The target, a Rhizobium response regulator with CheY-like receiver, AAA-type ATPase and DNA-binding domains, is represented by this sequence, which may cover only one domain: MGKLDRNAITILIVDDELSVRMALRAELEDAAMTVIEARNATEALRELEANMNIEAVLSDIRMPGGFDGVALARLVERRWPFVRILLTSGERAVSDRDLPSGTRYIAKPYESRQVVATIRGMVRGYA

The starting binder is a nanobody (VHH) of 113 residues: DVQLQASGGGSVQAGGSLRLSCVASQNISGFSRLGWYRQVPGSQRERVALIFNDKAYLAGSVEGRFTISRDNAKNSIYLQMNNLKPEDSAVYYCRAKSGNEYWGQGTQVTVSS

A model of the two together, with the target as the first chain:
Amino acid sequence: MGKLDRNAITILIVDDELSVRMALRAELEDAAMTVIEARNATEALRELEANMNIEAVLSDIRMPGGFDGVALARLVERRWPFVRILLTSGERAVSDRDLPSGTRYIAKPYESRQVVATIRGMVRGYA
Amino acid sequence: DVQLQASGGGSVQAGGSLRLSCVASQNISGFSRLGWYRQVPGSQRERVALIFNDKAYLAGSVEGRFTISRDNAKNSIYLQMNNLKPEDSAVYYCRAKSGNEYWGQGTQVTVSS
């Protein structure tokens, strides 16, 4: 197996809290992923426009200031349908019928290893 | 096991064109992702073009200059590179994915000013 035979997963994490992003970055990098950070939807879209290596987005479904992760997911599906989206939520599950193609969610509380495994399955599994 | 053979690289002057080819050893019609990446030594591979569900997507840095296409009958993926710039110099790798991921061996593109 050559050292360059497998491309690392590049993931964009979207969260307004620095401590959350630092913890997620540490776990994702320990799993050999490349991490890009954004604090909100505007920054997330800018990063997606700038870096076609992004294969997945991990975002809270809600954050202070009226953030709507489902709306972000719909924009991403329209413009970058090859990007997988994992939304995290402490609220009751939203029906999968209401989510864009390539978007899943995971309920809080979750373990970091659960997030890593889910992202790998979404990116390296079927598509 | 699918093998990908990349070819078509070479040296050109800025403003020139090259067409890269990637031939698969098996049928590629069922592959969900077909693409081209490039790498400069010491850097992470950069995805520059992707066919996903029969639609083409290009990195902003090459949009309007590069075109990705496929020919299922020839089990081939192509990258047409126009108006080449020195910044495009890299080893270019094709990739095909449908569950499993396969990479070509790379072909060098060198653009001189």

Residues are numbered sequentially along each chain, without an antibody numbering scheme. In the starting complex, the binder's CDR2 lies against a nonpolar patch formed by the target's loop residues Met52, Pro81 and Phe82. The binder's framework forms hydrogen bonds to the target's Thr10, Thr34, Met52 and Asn53, while CDR3 reaches toward the target's C-terminal end. Every structure and outcome here is a computational prediction, and none is confirmed by experiment. Each design makes one substitution in the template, meaning the best design so far, and is compared with it.

Q: Is predicted binding better after changing Ser98 to Arg, or not?

A: Not better; it is about unchanged, and the template keeps serine. Neither residue makes a steady contact with the target from this CDR3 position, so the added length and positive charge seem to find no partner.

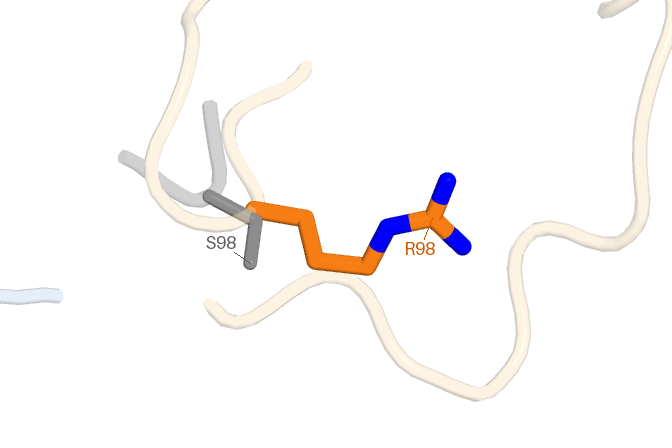
Ser98 to Arg, with the old side chain gray and the new one orange; target residues, blue in close-ups, are too distant to appear here. Each close-up shows one of several predicted models, with close polar atoms joined by dashes; the description keeps to bonds found in a majority of the models.

Q: Is the Phe52 to His variant predicted to be the better binder?

A: No, it is predicted to be far worse. The binder's Phe52, in CDR2, rests against the target's Pro81 and Phe82, whereas the histidine variant cannot be placed reliably on the target. A smaller, more polar ring is probably a poor match for this nonpolar patch.

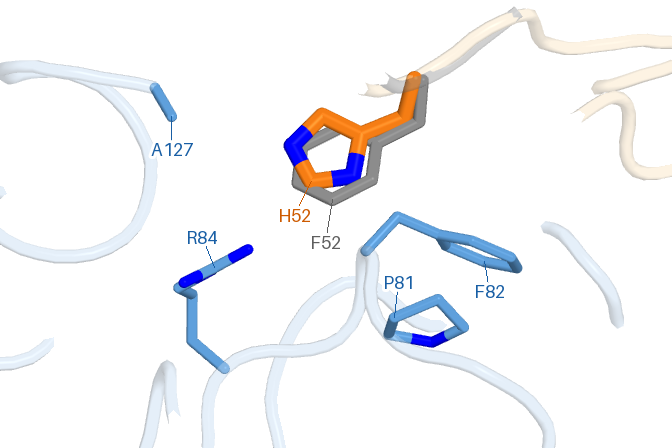
Phe52 to His, overlaid on the template's pose, with the target's Pro81, Phe82, Arg84 and Ala127.

Q: Is the Gly99 to Asp variant expected to bind less or more avidly than the template?

A: Far less avidly, by prediction. Gly99 in CDR3 only grazes the target's Arg124, and although aspartate might seem a natural partner for arginine, no convincing complex emerges. That faint contact does not explain the loss. The loop may need glycine's backbone freedom or lack room for a side chain.

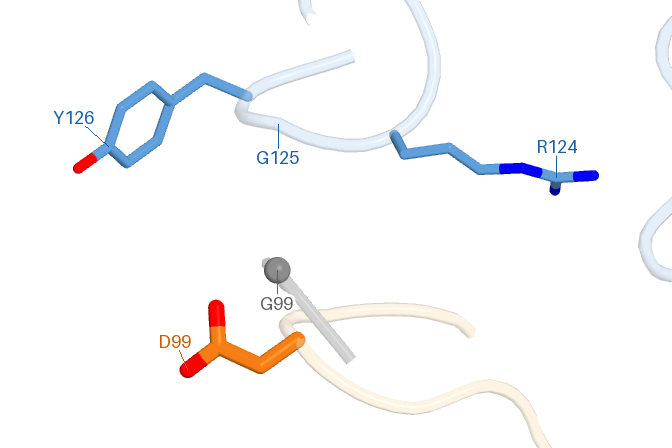
Gly99 to Asp, beside the target's Arg124, Gly125 and Tyr126.

Q: Evaluate Arg95 to Pro: is the modelled binder better, worse or equivalent?

A: Much worse. Arg95, at the base of CDR3, has only a marginal contact with the target's Glu55, yet the proline variant has no dependable binding position. Proline removes a positive charge near that glutamate, restricts the backbone and eliminates its amide hydrogen. Any of these could contribute.

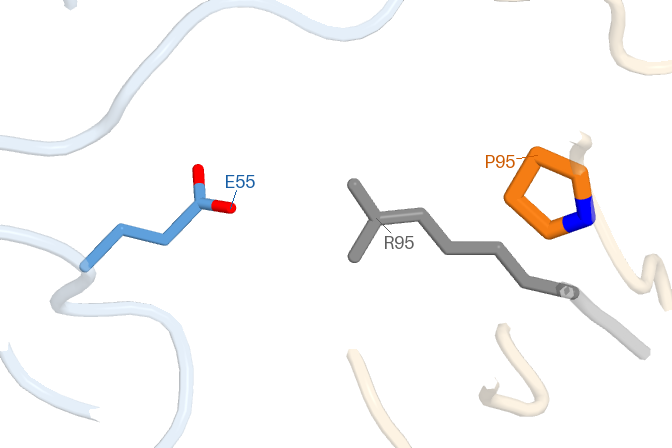
Arg95 to Pro, with the target's Glu55.

Q: If Phe52 to Tyr were the only difference from the template, would predicted binding remain the same?

A: No, it would increase, and Tyr52 enters the template. Tyrosine lies against the target's Pro81 and Phe82 just as phenylalanine does, so the contacts show no clear cause for the gain. Plausibly the ring preserves the packing while the hydroxyl suits the polar edge of the patch, near the target's Arg84.

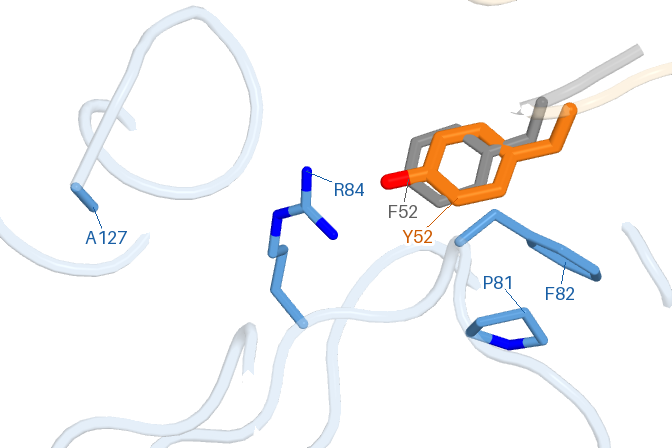
Phe52 to Tyr, among the target's Pro81, Phe82, Arg84 and Ala127.

Q: Is computed binding better after changing Tyr52 to Leu, or not?

A: It is far worse. Tyrosine's packing against the target's Pro81 and Phe82 gives way to an uncertain placement of the whole binder. Leucine is nonpolar but branched, with no flat face. Taken with histidine, this suggests that the position needs a six-membered aromatic ring.

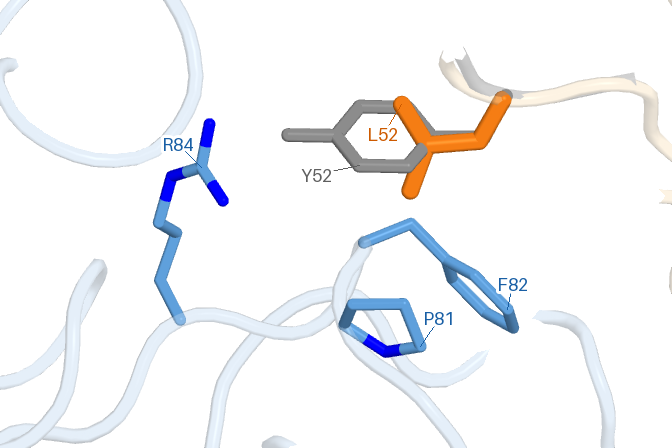
Tyr52 to Leu, overlaid on the template's pose, with the target's Pro81, Phe82 and Arg84.

Q: Is the Leu58 to Tyr variant predicted to be the better binder?

A: No, it is predicted to be comparable, so leucine stays. Both residues merely brush the target's Met52 from this CDR2 position. An aromatic ring apparently adds little where it has so little surface to cover.

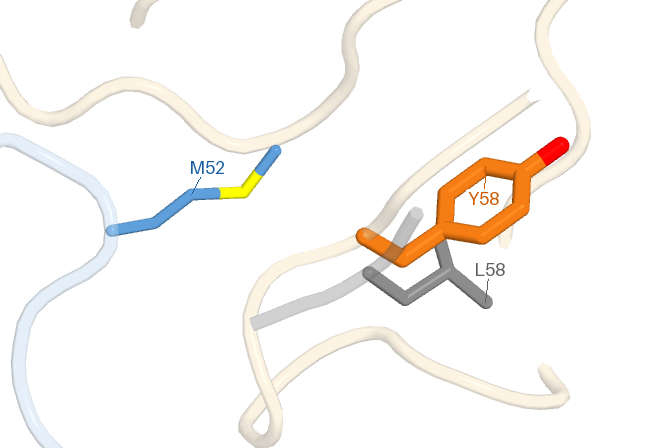
Leu58 to Tyr, near the target's Met52.

Q: Does changing Lys97 to Ile make the modelled nanobody bind less or more avidly?

A: More avidly in the model, and Ile97 is carried forward. Lys97 in CDR3 hydrogen-bonds to the target's backbone in the starting complex, but in the current template it only skims the target's Val123 and Arg124. Isoleucine skims Arg124 alone, so the contacts do not explain the gain. Removing a positive charge near that arginine may help.

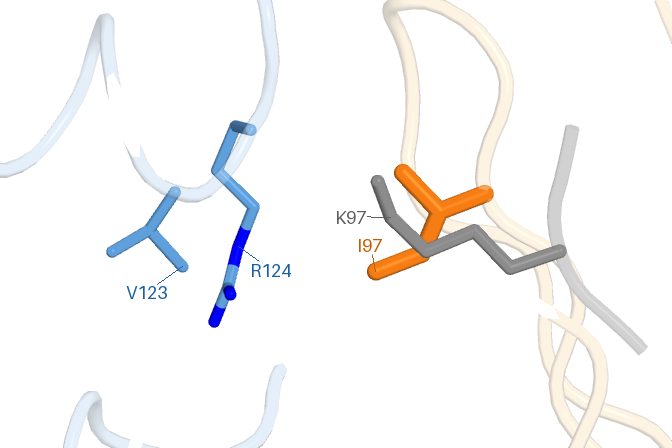
Lys97 to Ile, with the target's Val123 and Arg124.

Q: Evaluate Tyr57 to Met: is the predicted binder better, worse or equivalent?

A: Far worse. Tyr57 in CDR2 presses on the target's Pro81 and Phe82 alongside the binder's Tyr52, and with methionine no trustworthy arrangement of the complex is found. A flexible chain probably cannot replace the broad, rigid face that a ring offers to proline and phenylalanine.

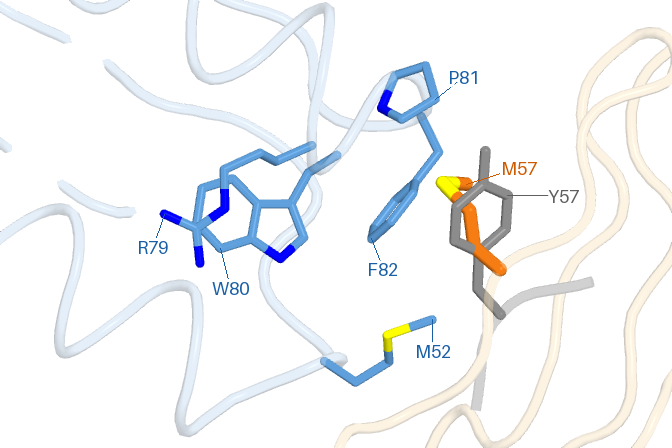
Tyr57 to Met, with the target's Met52, Arg79, Trp80, Pro81 and Phe82.

Q: If Ala56 to Pro were the only substitution, would computed binding remain the same?

A: Yes, roughly, and alanine is retained. Neither residue has a lasting contact with the target. This part of CDR2 appears to tolerate proline's backbone constraint, but gains nothing from it.

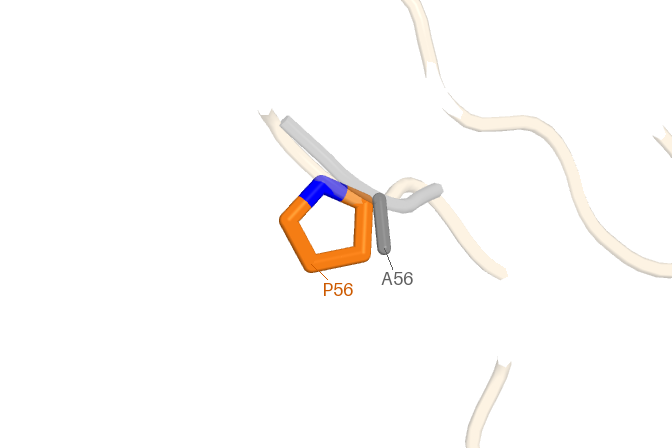
Ala56 to Pro, with no target residue near enough to be drawn.

Q: Is predicted binding better after changing Tyr57 to Trp, or not?

A: No, it is worse, and tyrosine stays. Tryptophan keeps the packing against the target's Pro81 and Phe82, reaches its Met52 and hydrogen-bonds to its Arg79 backbone. The binder's Arg33 also gains a hydrogen bond to the target's Val123 backbone. These additions do not account for the decline, though the bulkier ring may fit less comfortably. The penalty is smaller than with methionine, consistent with a preference for an aromatic residue.

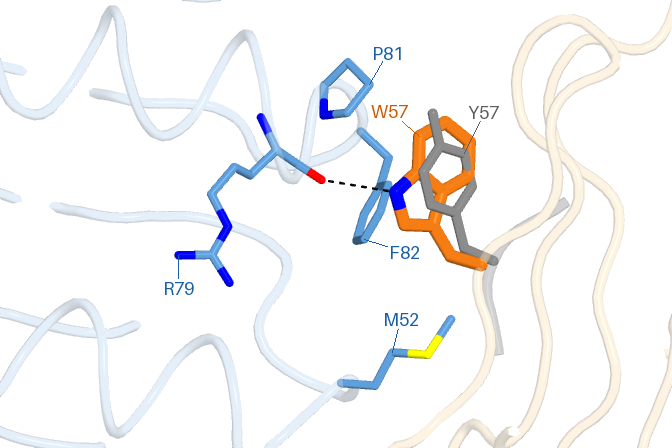
Tyr57 to Trp, with the target's Met52, Arg79, Pro81 and Phe82.

Q: Is the Arg33 to Tyr variant predicted to be the better binder?

A: Yes, it is predicted to be better and becomes the template. Arg33 in CDR1 leans on the target's Phe82 and hydrogen-bonds to its backbone, but sits close to the target's likewise positive Arg84. Tyrosine instead settles against the target's Tyr126. The binder's Tyr52 now meets Tyr126 too, and its Gly99 forms a backbone-to-backbone hydrogen bond with that residue. In the framework, Arg47 gains a hydrogen bond to the target's Ile54 backbone, while Trp103 leaves the target's Asn7. Relief of repulsion and the new packing around Tyr126 probably both contribute.

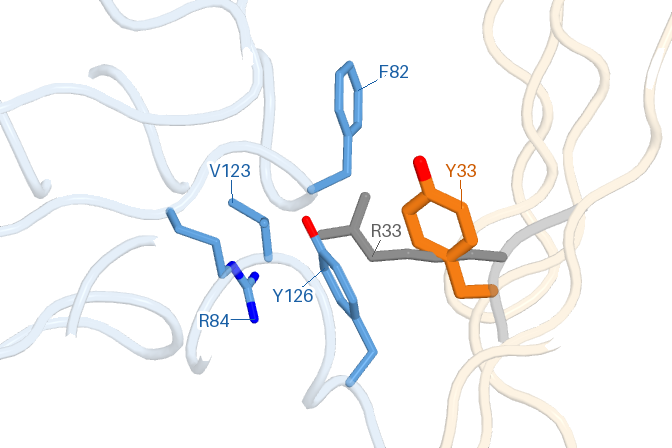
Arg33 to Tyr, with the target's Phe82, Arg84, Val123 and Tyr126.

Q: Is the Tyr33 to Leu variant expected to bind less or more avidly than the template?

A: It is expected to bind far less avidly. Leucine still contacts the target's Tyr126, but the binder shifts and its Gly99 loses the backbone bond to that residue. The binder's Arg47 gives up the target's Ile54 and Phe82 and forms a salt bridge with the target's Glu55. Touching Tyr126 seems insufficient; the ring at position 33 may also help set the binder's orientation.

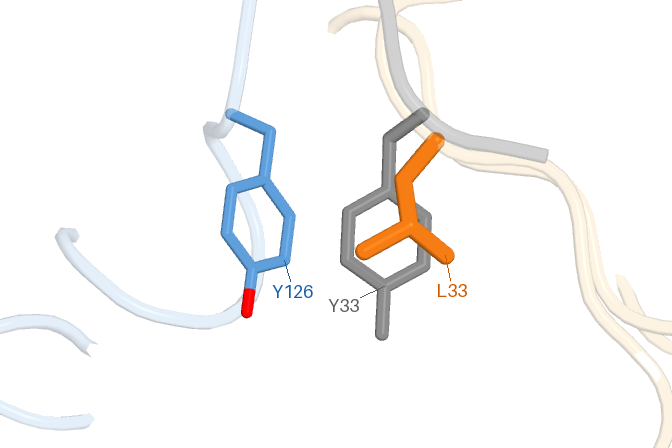
Tyr33 to Leu, beside the target's Tyr126.

Q: Evaluate Tyr33 to Thr: is computed binding better, worse or equivalent?

A: Worse, so Tyr33 remains. Threonine has no stable target contact, and the binder's Tyr52, Ile97 and Gly99 also lose their hold on the target's Tyr126. New packing between the binder's Leu50 and the target's Met52 does not compensate. Threonine and leucine are both uncharged, so tyrosine's advantage over them probably lies in its size and shape.

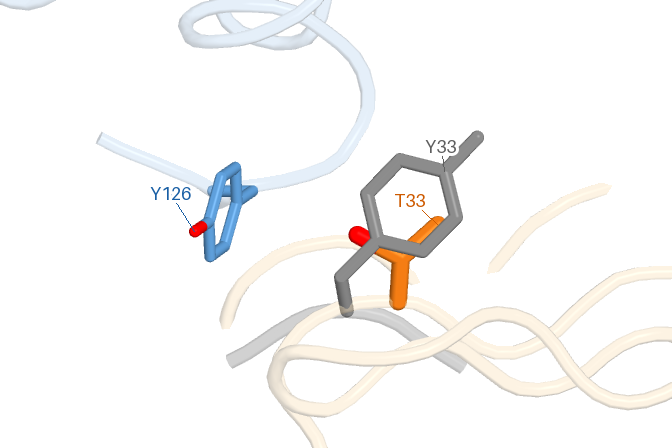
Tyr33 to Thr, beside the target's Tyr126.

Q: If Ser32 to Tyr were the only difference from the template, would predicted binding remain the same?

A: No, it would decrease. Ser32 in CDR1 nestles against the target's Ala127 and hydrogen-bonds to its backbone through both side chain and backbone. Tyrosine makes no steady contact, and the binder's Tyr33, Tyr52 and Ile97 all lose their packing with the target's Tyr126. The small serine likely helps hold the target's tail in place for them.

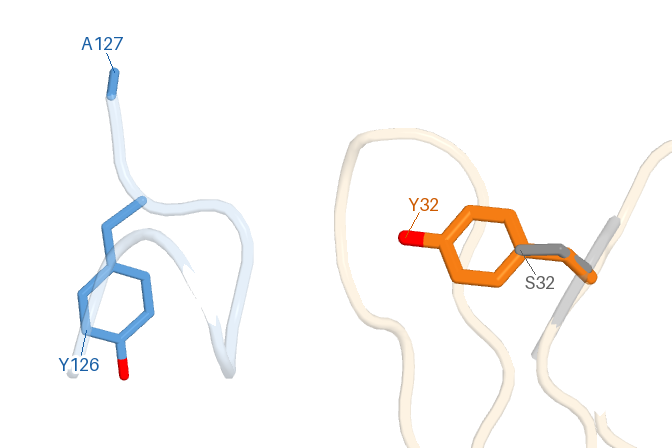
Ser32 to Tyr, with the target's Tyr126 and Ala127.

Q: Is modelled binding better after changing Glu101 to Trp, or not?

A: It is far worse. Glu101 in CDR3 forms salt bridges with the target's Arg6 and Arg124 and lies along the latter. Tryptophan spreads over the target's Arg6, Asn7, Ile9, Val123 and Arg124, but supplies no negative charge. Charge pairing appears to matter more here than broad contact.

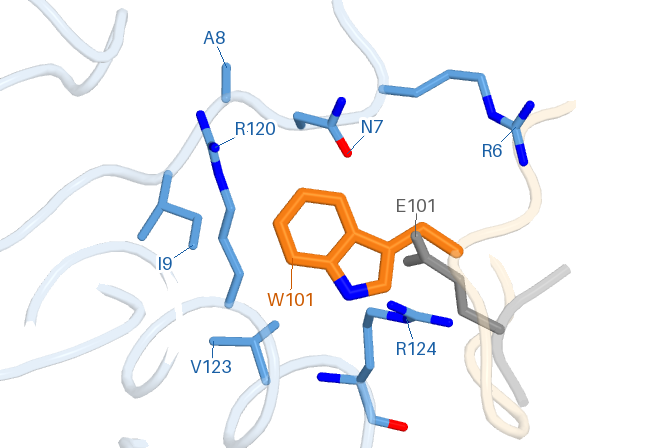
Glu101 to Trp, with target residues including Arg6, Asn7, Ile9, Val123 and Arg124.

The best design combines Phe52 to Tyr, Lys97 to Ile and Arg33 to Tyr. It has a confidently modelled interface and is predicted to bind far better than the starting nanobody. Its sequence is: DVQLQASGGGSVQAGGSLRLSCVASQNISGFSYLGWYRQVPGSQRERVALIYNDKAYLAGSVEGRFTISRDNAKNSIYLQMNNLKPEDSAVYYCRAISGNEYWGQGTQVTVSS

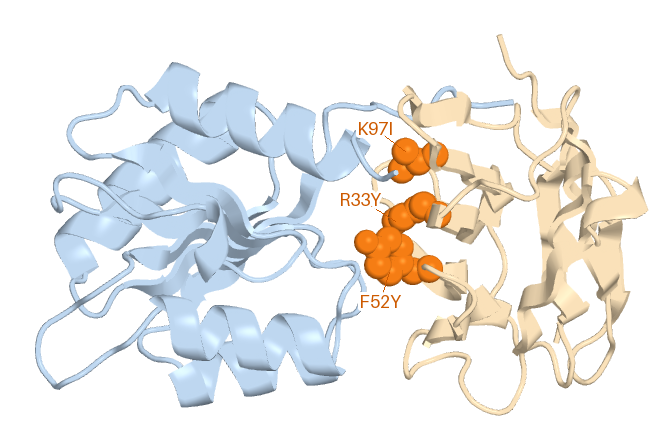
The whole final complex, with the target pale blue, the binder pale orange and the side chains that differ from the start as orange spheres.

Against this target, the predictions favor aromatic rings over its Pro81 and Phe82, with tyrosine the best residue tried at binder positions 52 and 57. In the final complex, Tyr52 also hydrogen-bonds to the target's Arg84. They favor a grip on the target's tail as well: the binder's Tyr33, Tyr52 and nonpolar Ile97 gather around Tyr126, Gly99 bonds to its backbone, and the small, polar Ser32 holds the target's Ala127.

Charges are favored where they meet their opposites, with the binder's Glu101 facing the target's Arg6 and Arg124, and the binder's Arg95 facing the target's Glu55. The framework adds modelled contacts that no substitution tests, including Arg47 around the target's Met52, and Arg45, Tyr93 and Trp103 against the target's Leu4.

The substitutions tried at binder positions 56, 58 and 98 make little difference. The predictions argue against histidine or leucine at 52, methionine or tryptophan at 57, nonaromatic residues at 33, bulk at 32, proline at 95, aspartate at 99 and trading the charge at 101 for a large ring. They also suggest keeping positive side chains away from the target's Arg84 and Arg124.